Side-chain changes in a nanobody against an Actinomyces RelE/ParE toxin

The starting design is a 123-residue nanobody (VHH) modelled against a mostly helical face of its target, a RelE/ParE family toxin from an Actinomyces type II toxin-antitoxin system. All structures and binding effects here are predictions, so experiments could show something different.

Target, possibly one domain of the full protein: MSAEIVYSTDALVDLDEAWDFTVETSGDPDLAFQQVDALLEAVEGTRSYPLAGSRLDVVVGTPTDSRYVVAGRLLAVYSIEEHFIRVDRIFDTRQDWVSVLVRRG

Starting binder: EVQLLESGGGEVQPGGSLRLSCAASGFTTPIEFKSWYRQAPGKQREWVSTIFPRGRTSYAESVKGRFTISRDNAKNTLYLQMSSLRAEDTAVYYCATSRYVSDHSGFTKEEYWGQGTLVTVKP

Here is the predicted structure of the unmutated complex.
Amino acid sequence: MSAEIVYSTDALVDLDEAWDFTVETSGDPDLAFQQVDALLEAVEGTRSYPLAGSRLDVVVGTPTDSRYVVAGRLLAVYSIEEHFIRVDRIFDTRQDWVSVLVRRG
Amino acid sequence: EVQLLESGGGEVQPGGSLRLSCAASGFTTPIEFKSWYRQAPGKQREWVSTIFPRGRTSYAESVKGRFTISRDNAKNTLYLQMSSLRAEDTAVYYCATSRYVSDHSGFTKEEYWGQGTLVTVKP
């Protein structure tokens, strides 16, 4: 049972920022691509195993059916819909991403 | 089929300017990074600049303030405006695209490279 994967506008902006942050801090665009590759492959895995990601409700303490997958320094928050998986946000694991999600903006 | 074709290289005096173009064919994807790289004789290829799907730009430290990456989406063309050129900028310049495709066959990272255009900054 394979679902389509759709990236939200917010997730695409997050991905650009994660790439740029890695290059700004490391000087190494190959590292930035390696991190993006790993994250996107992990997101692809949810096509076959949508429930394999970690439950977001446990971490944020409020009701949600959203989940997240981690690949190295990056993670993706996703929602499982009837006909597709939507990637909602992408974060660097070193930032306080839980606080970002529970704030209004 | 995606093809990338660079143009605009040539010889220039120190302090001069050149504008490189990279015409692309084929369709874009939502996750696509367009870049310039360069390779001087006897050296490893080095990254110059990237423009992101949402228009954010990034530059190697050695070219910041002198080079500007841009694009024309209607023409599917990538540009590199080079100014204040120096002898160390002499290299073959390549455009490149990295895009991510997910379909019934699985997940693929596709990389495309142009043939290169030579920029020579005279001593």

Numbering is sequential along each chain and follows no antibody scheme. In CDR1, binder Ile31 sits against target Tyr7, Leu12 and Leu40. Binder Phe33, Trp47, Thr50 and Phe52 gather around target Trp19, while Arg56 and Ser58 in CDR2 engage target Asp20 and framework Lys64 pairs with target Glu24. CDR3 lies along the target's helical surface from Phe33 to Arg47. Each mutant is built on and compared with the current lead, initially this design.

Mutant 1. Ser58→Arg replaces a CDR2 serine that hydrogen-bonds to target Asp20. Carrying this change, the binder is predicted to bind far worse than the current lead. No reliable bound structure emerges. Arginine looks like a natural partner for aspartate, but it is probably too long for a spot where serine already reaches.

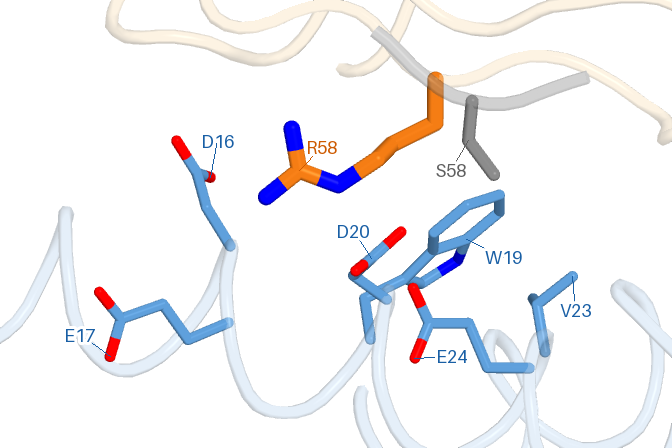
Binder Ser58→Arg, with the old side chain in gray, the new one in orange and target residues including Trp19, Asp20 and Glu24 in blue. Each close-up shows one of several predicted models, with close polar atoms joined by dashes; the text goes by what most predictions agree on, which may be fewer bonds.

Mutant 2. Ile31→Met alters the CDR1 residue resting on target Tyr7, Leu12 and Leu40. With the current lead as the baseline, it sharply lowers predicted affinity. The binder's placement becomes uncertain. Both side chains are hydrophobic, so this patch may depend on isoleucine's compact, branched shape.

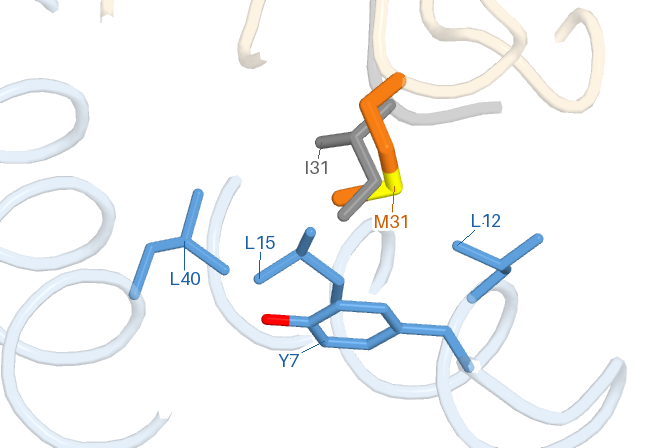
Binder Ile31→Met beside target Tyr7, Leu12, Leu15 and Leu40.

Mutant 3. Phe52→Tyr adds a hydroxyl to the CDR2 ring lying against target Asp16, Trp19 and Asp20. The takeaway is that modelled binding deteriorates badly. There are no dependable new contacts to inspect, but a plausible reading is that the site has no room for a longer side chain.

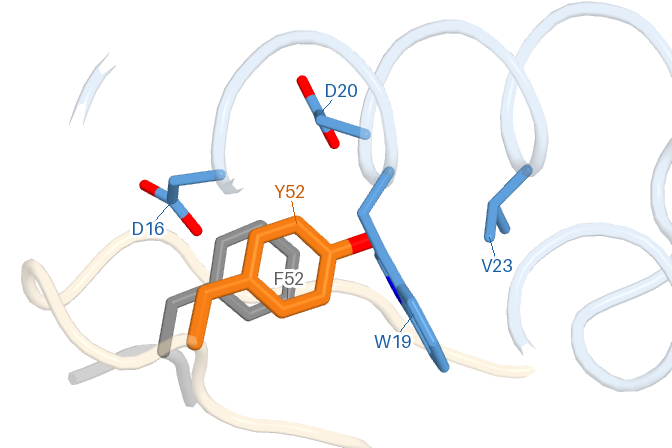
Binder Phe52→Tyr with target Asp16, Trp19, Asp20 and Val23.

Mutant 4. Ser98→Gly removes the small CDR3 side chain that touches target Phe33. In this mutant, the binder's computed hold on the target is much weaker. The complex has no well-defined arrangement. Glycine offers the target's ring less surface and may also loosen the loop.

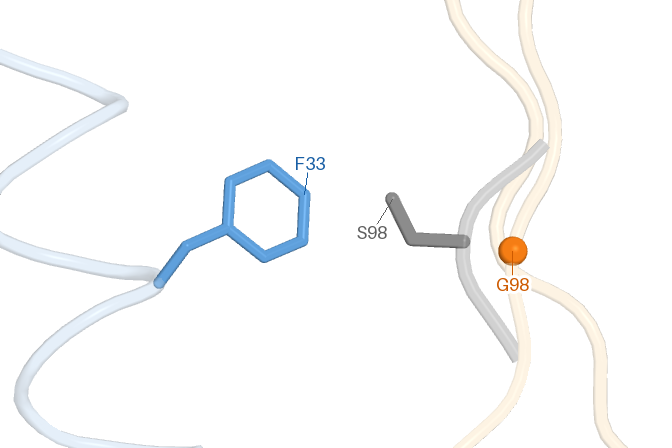
Binder Ser98→Gly near target Phe33, overlaid on the starting pose.

Mutant 5. Tyr100→Arg swaps out a CDR3 tyrosine that covers target Val36, Asp37 and Leu40 and hydrogen-bonds to Asp37. The predicted effect is strongly unfavorable for binding, and the binder cannot be placed with confidence. Arginine could in principle pair with the aspartate, but it likely makes a poor substitute for a broad ring over the nonpolar residues.

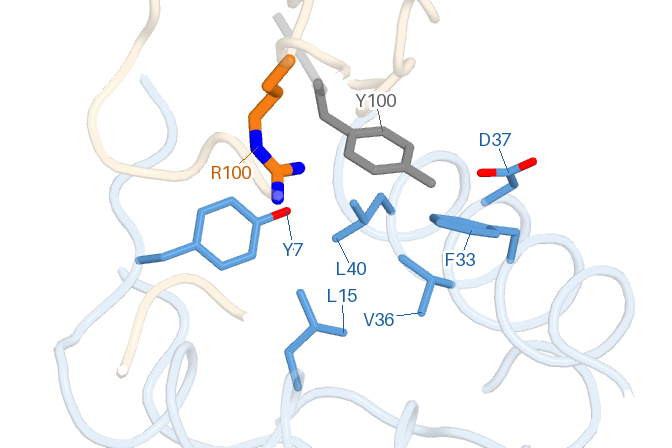
Binder Tyr100→Arg superimposed on the starting pose, near target Val36, Asp37 and Leu40.

Mutant 6. Pro30→Val changes a CDR1 proline that only grazes target Leu12. This is expected to lower affinity greatly, and no convincing binding geometry remains. So slight a contact does not explain the loss. Proline's restricted backbone may help position neighboring binder Ile31.

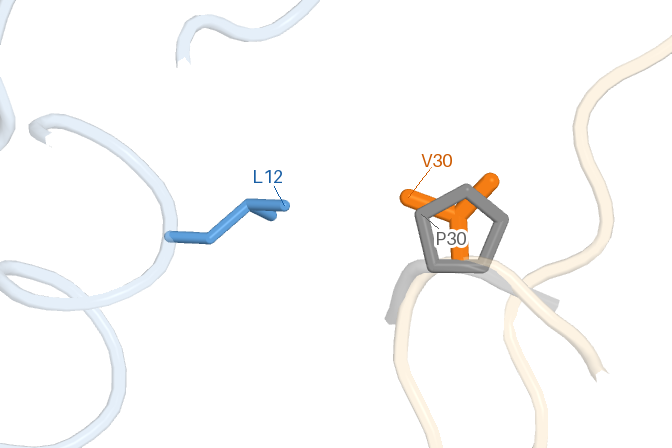
Binder Pro30→Val next to target Leu12.

Mutant 7. Ser58→Lys puts a flexible, positively charged chain in place of the binder's hydrogen bond donor to target Asp20. With lysine here, the binder is predicted to bind much less well than the current lead. Its orientation is unresolved. As with arginine, the extra length seems to outweigh any benefit from complementary charge.

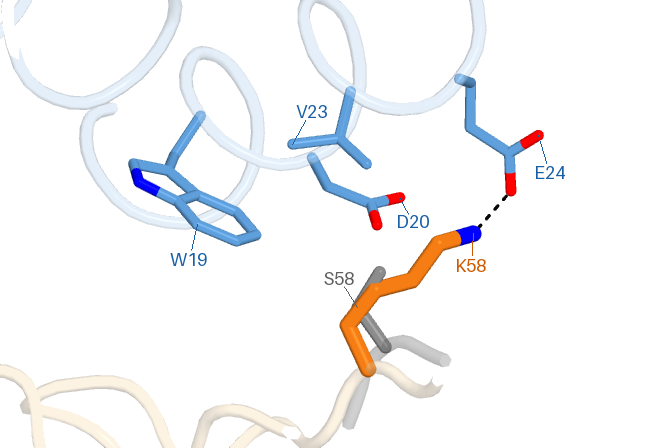
Binder Ser58→Lys with target Trp19, Asp20, Val23 and Glu24.

Mutant 8. Tyr100→Thr keeps a hydroxyl but drops the binder's ring from target Val36, Asp37 and Leu40. Relative to the current lead, computed affinity falls steeply. The new contacts cannot be assigned reliably. Threonine is probably too short to reproduce either the packing or the hydrogen bond, and together with the arginine result this suggests that the ring matters.

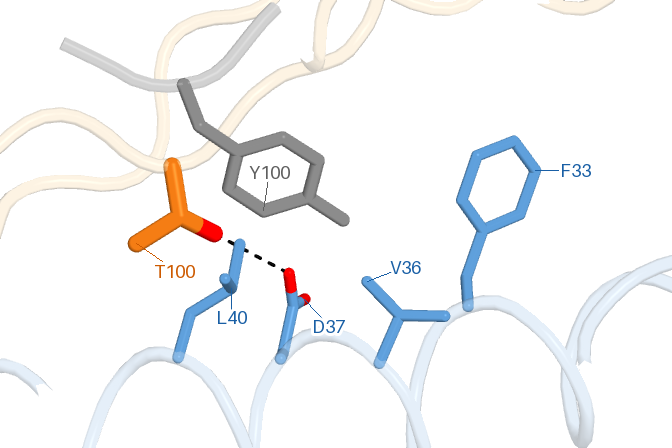
Binder Tyr100→Thr facing target Phe33, Val36, Asp37 and Leu40.

Mutant 9. Phe33→Leu changes the binder's CDR1 phenylalanine, which contacts target Trp19 and the target's own Phe33. The upshot is that predicted binding deteriorates severely, with no trustworthy model of the complex. Leucine is still hydrophobic, but it presumably cannot replace a flat ring in this aromatic cluster.

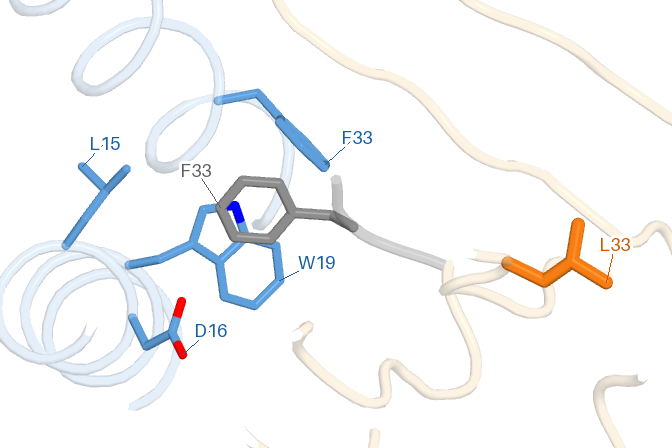
Binder Phe33→Leu laid onto the starting pose, with target Leu15, Asp16, Trp19 and Phe33.

Mutant 10. Arg54→Phe replaces a CDR2 arginine that leans on target Leu12. In this mutant, the binder's modelled hold on the target is weaker. The new ring touches target Thr9, Leu12 and Val13, and its backbone hydrogen-bonds to target Asp16. Broader contact does not guarantee a better design, and the likely cost here is losing a positive charge beside an acidic stretch of helix.

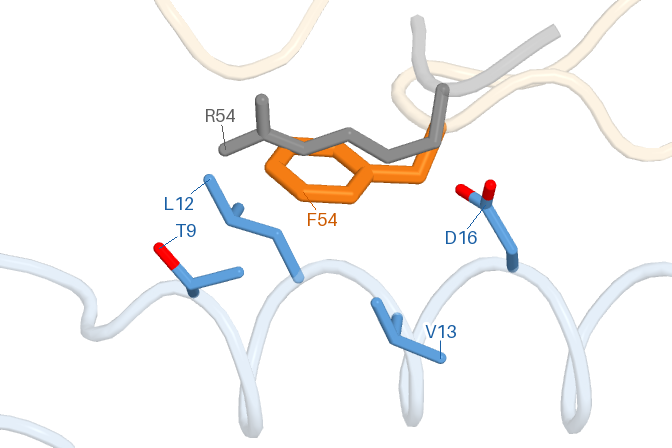
Binder Arg54→Phe alongside target Thr9, Leu12, Val13 and Asp16.

Mutant 11. Lys109→Ile puts a branched hydrocarbon where a CDR3 lysine lies against target Asp37 and forms a salt bridge with it. The computed effect on binding is highly unfavorable. Where the binder sits is no longer clear. Isoleucine cannot make the ion pair, which probably leaves the aspartate's charge poorly compensated.

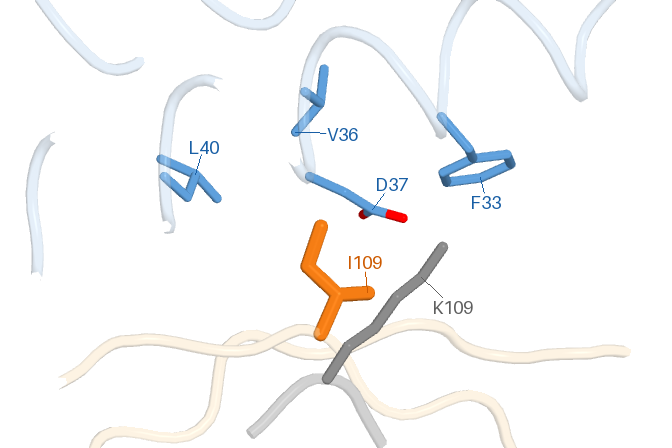
Binder Lys109→Ile overlaid on the starting pose, near target Phe33, Val36, Asp37 and Leu40.

Mutant 12. Ser58→Trp trades the binder hydroxyl that bonds to target Asp20 for an indole. The change is expected to cut affinity drastically, and it yields no credible docking arrangement. Since charged and aromatic replacements fare alike, bulk and the loss of serine's hydrogen bond are the likeliest shared causes.

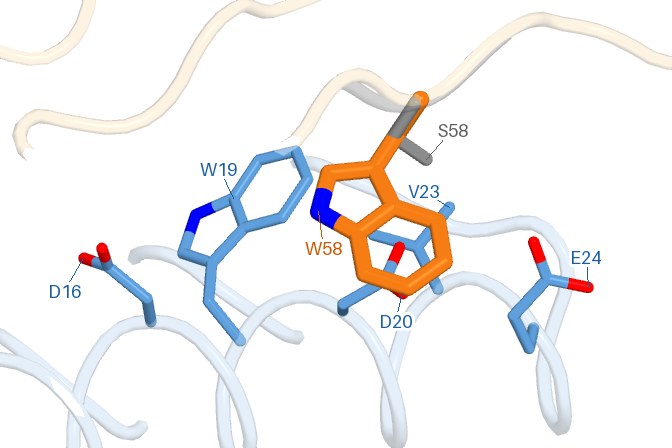
Binder Ser58→Trp superimposed on the starting pose, with target Trp19, Asp20 and Val23.

Mutant 13. Ser102→Gln lengthens a CDR3 residue that hydrogen-bonds to target Glu44 and Arg47. Carrying glutamine, the binder is predicted to bind far worse than the current lead. The bound geometry is doubtful. Glutamine can also donate and accept hydrogen bonds, but its amide may overshoot the partners that serine reaches.

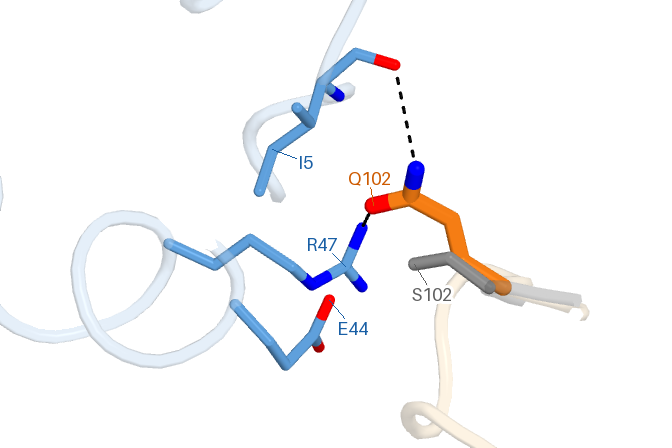
Binder Ser102→Gln near target Ile5, Glu44 and Arg47.

Mutant 14. Thr50→Arg replaces a short CDR2 side chain tucked against target Trp19. Taking the current lead as the baseline, it lowers modelled affinity by a wide margin. No clear binding mode appears. A long, charged residue would probably crowd the binder side chains surrounding that tryptophan.

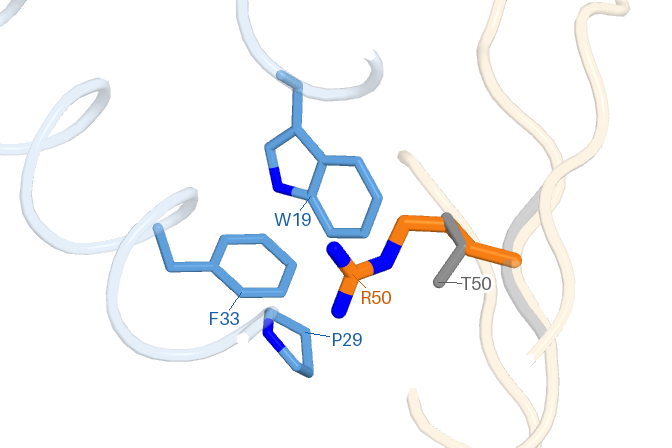
Binder Thr50→Arg laid onto the starting pose, beside target Trp19, Pro29 and Phe33.

Mutant 15. Phe107→His alters the CDR3 ring that rests on target Leu40, Glu41 and Glu44. The takeaway is a large drop in predicted binding, with a structure too uncertain to interpret. The smaller, more polar ring may be less suited to covering the leucine and the carbon stems of the glutamates.

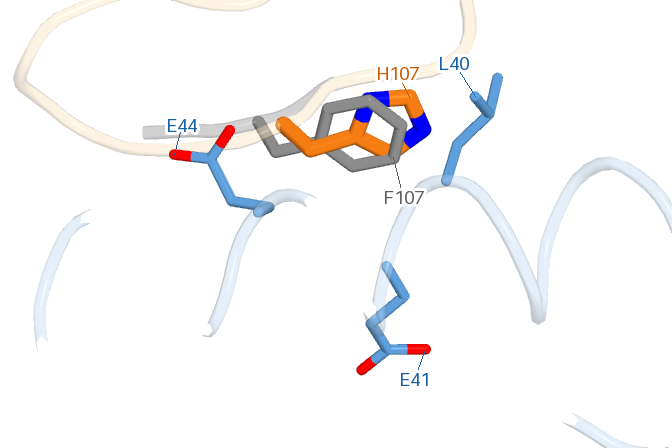
Binder Phe107→His with target Leu40, Glu41 and Glu44.

Mutant 16. Ile31→Pro places a second proline after binder Pro30, at the position touching target Tyr7, Leu12 and Leu40. In this mutant, the computed hold on the target is far weaker. The binder finds no dependable placement. Proline has less reach and may distort CDR1, which agrees with methionine in pointing to a need for isoleucine's shape.

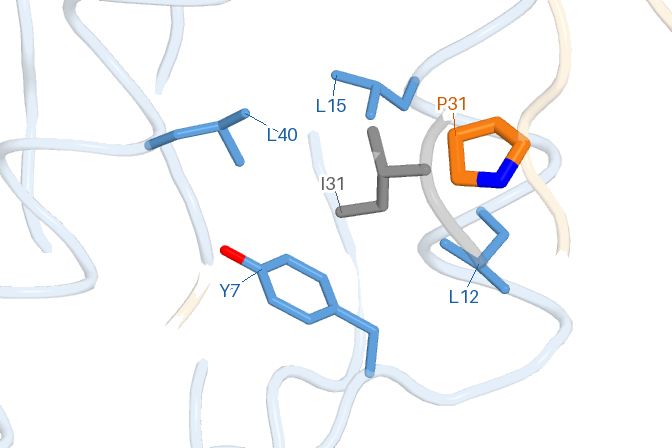
Binder Ile31→Pro beside target Tyr7, Leu12, Leu15 and Leu40.

Mutant 17. Ser98→Val gives the CDR3 position next to target Phe33 a branched, nonpolar side chain. The predicted effect is strongly favorable for binding, and this mutant becomes the current lead. Val98 contacts the same ring, probably with a better hydrophobic fit than serine or glycine offers. Elsewhere, binder Pro30 settles against target Leu12, and binder Arg54 and Arg56 gain salt bridges to target Asp16 and Glu17, respectively. Those gains in other loops suggest that the whole binder seats better.

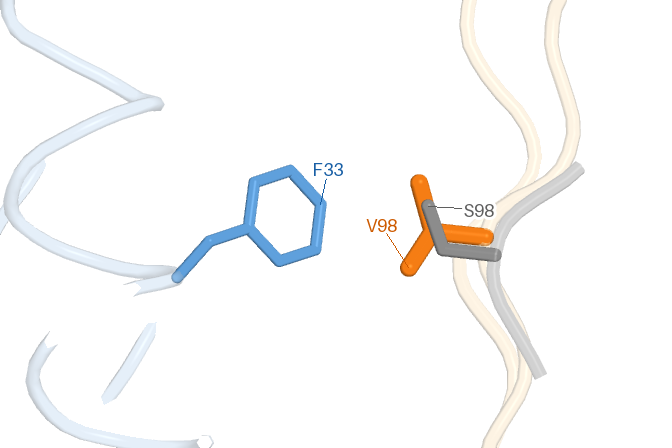
Binder Ser98→Val next to target Phe33.

Mutant 18. Phe52→Ala, made with Val98 in place, trims away the CDR2 ring that contacts target Asp16, Trp19 and Asp20. It is expected to raise affinity, and the double mutant becomes the current lead. Ala52 touches only target Asp16. Binder Phe33 gains contact with target Leu15, and binder Arg54 exchanges its salt bridge to Asp16 for packing and a backbone hydrogen bond there. Binder Pro30 and Ile31 lose contact with target Leu12 and Leu15, respectively. Given the tyrosine result, a reasonable inference is that less bulk lets CDR2 fit more comfortably against the helix.

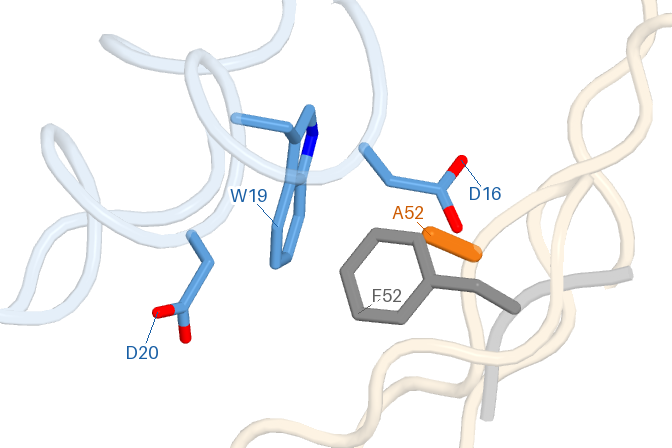
Binder Phe52→Ala with target Asp16, Trp19 and Asp20.

The best design of the series carries Phe52→Ala + Ser98→Val. It is predicted to bind far better than the start, and its interface is modelled with confidence.

Final binder: EVQLLESGGGEVQPGGSLRLSCAASGFTTPIEFKSWYRQAPGKQREWVSTIAPRGRTSYAESVKGRFTISRDNAKNTLYLQMSSLRAEDTAVYYCATVRYVSDHSGFTKEEYWGQGTLVTVKP

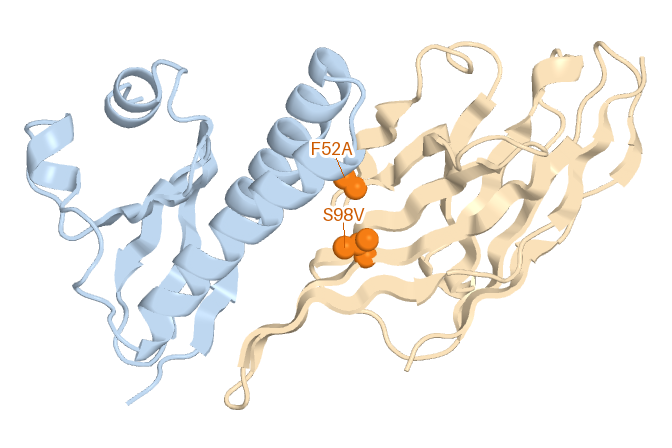
The whole final complex, with the target in pale blue, the binder in pale orange and the Phe52→Ala + Ser98→Val side chains as orange spheres.

So what does this target want from a binder? The predictions favor closely fitted nonpolar side chains over its hydrophobic surface. That means binder Ile31 on target Tyr7, Leu12 and Leu40, an aromatic ring at binder position 33 against target Leu15, Trp19 and Phe33, and a small, branched hydrophobe at binder position 98, also against target Phe33. Binder Tyr100 and Phe107 extend the cover along the helix around target Leu40. Compact Thr50 and framework Trp47 of the binder complete the packing around target Trp19, although no mutant tests Trp47.

Around that core, the predictions favor polar groups with suitable reach. These are short serines at binder positions 58 (for target Asp20) and 102 (for target Glu44 and Arg47), and binder Lys109 for target Asp37. In CDR2, alanine is preferred to a ring at 52, and arginine to phenylalanine at 54. In the final model, binder Arg54, Gly55 and Arg56 make backbone hydrogen bonds to target Asp16, while Arg56 keeps its salt bridge to target Asp20.

The predictions argue against added bulk at binder positions 50, 52, 58 and 102, and against the tested replacements for Pro30, Ile31, Lys109 and the rings at 33, 100 and 107. Glycine at 98 is disfavored too. Although this face of the target is acidic, adding positive charge at binder position 50, 58 or 100 greatly lowers predicted affinity, so a side chain apparently has to fit before its charge can help.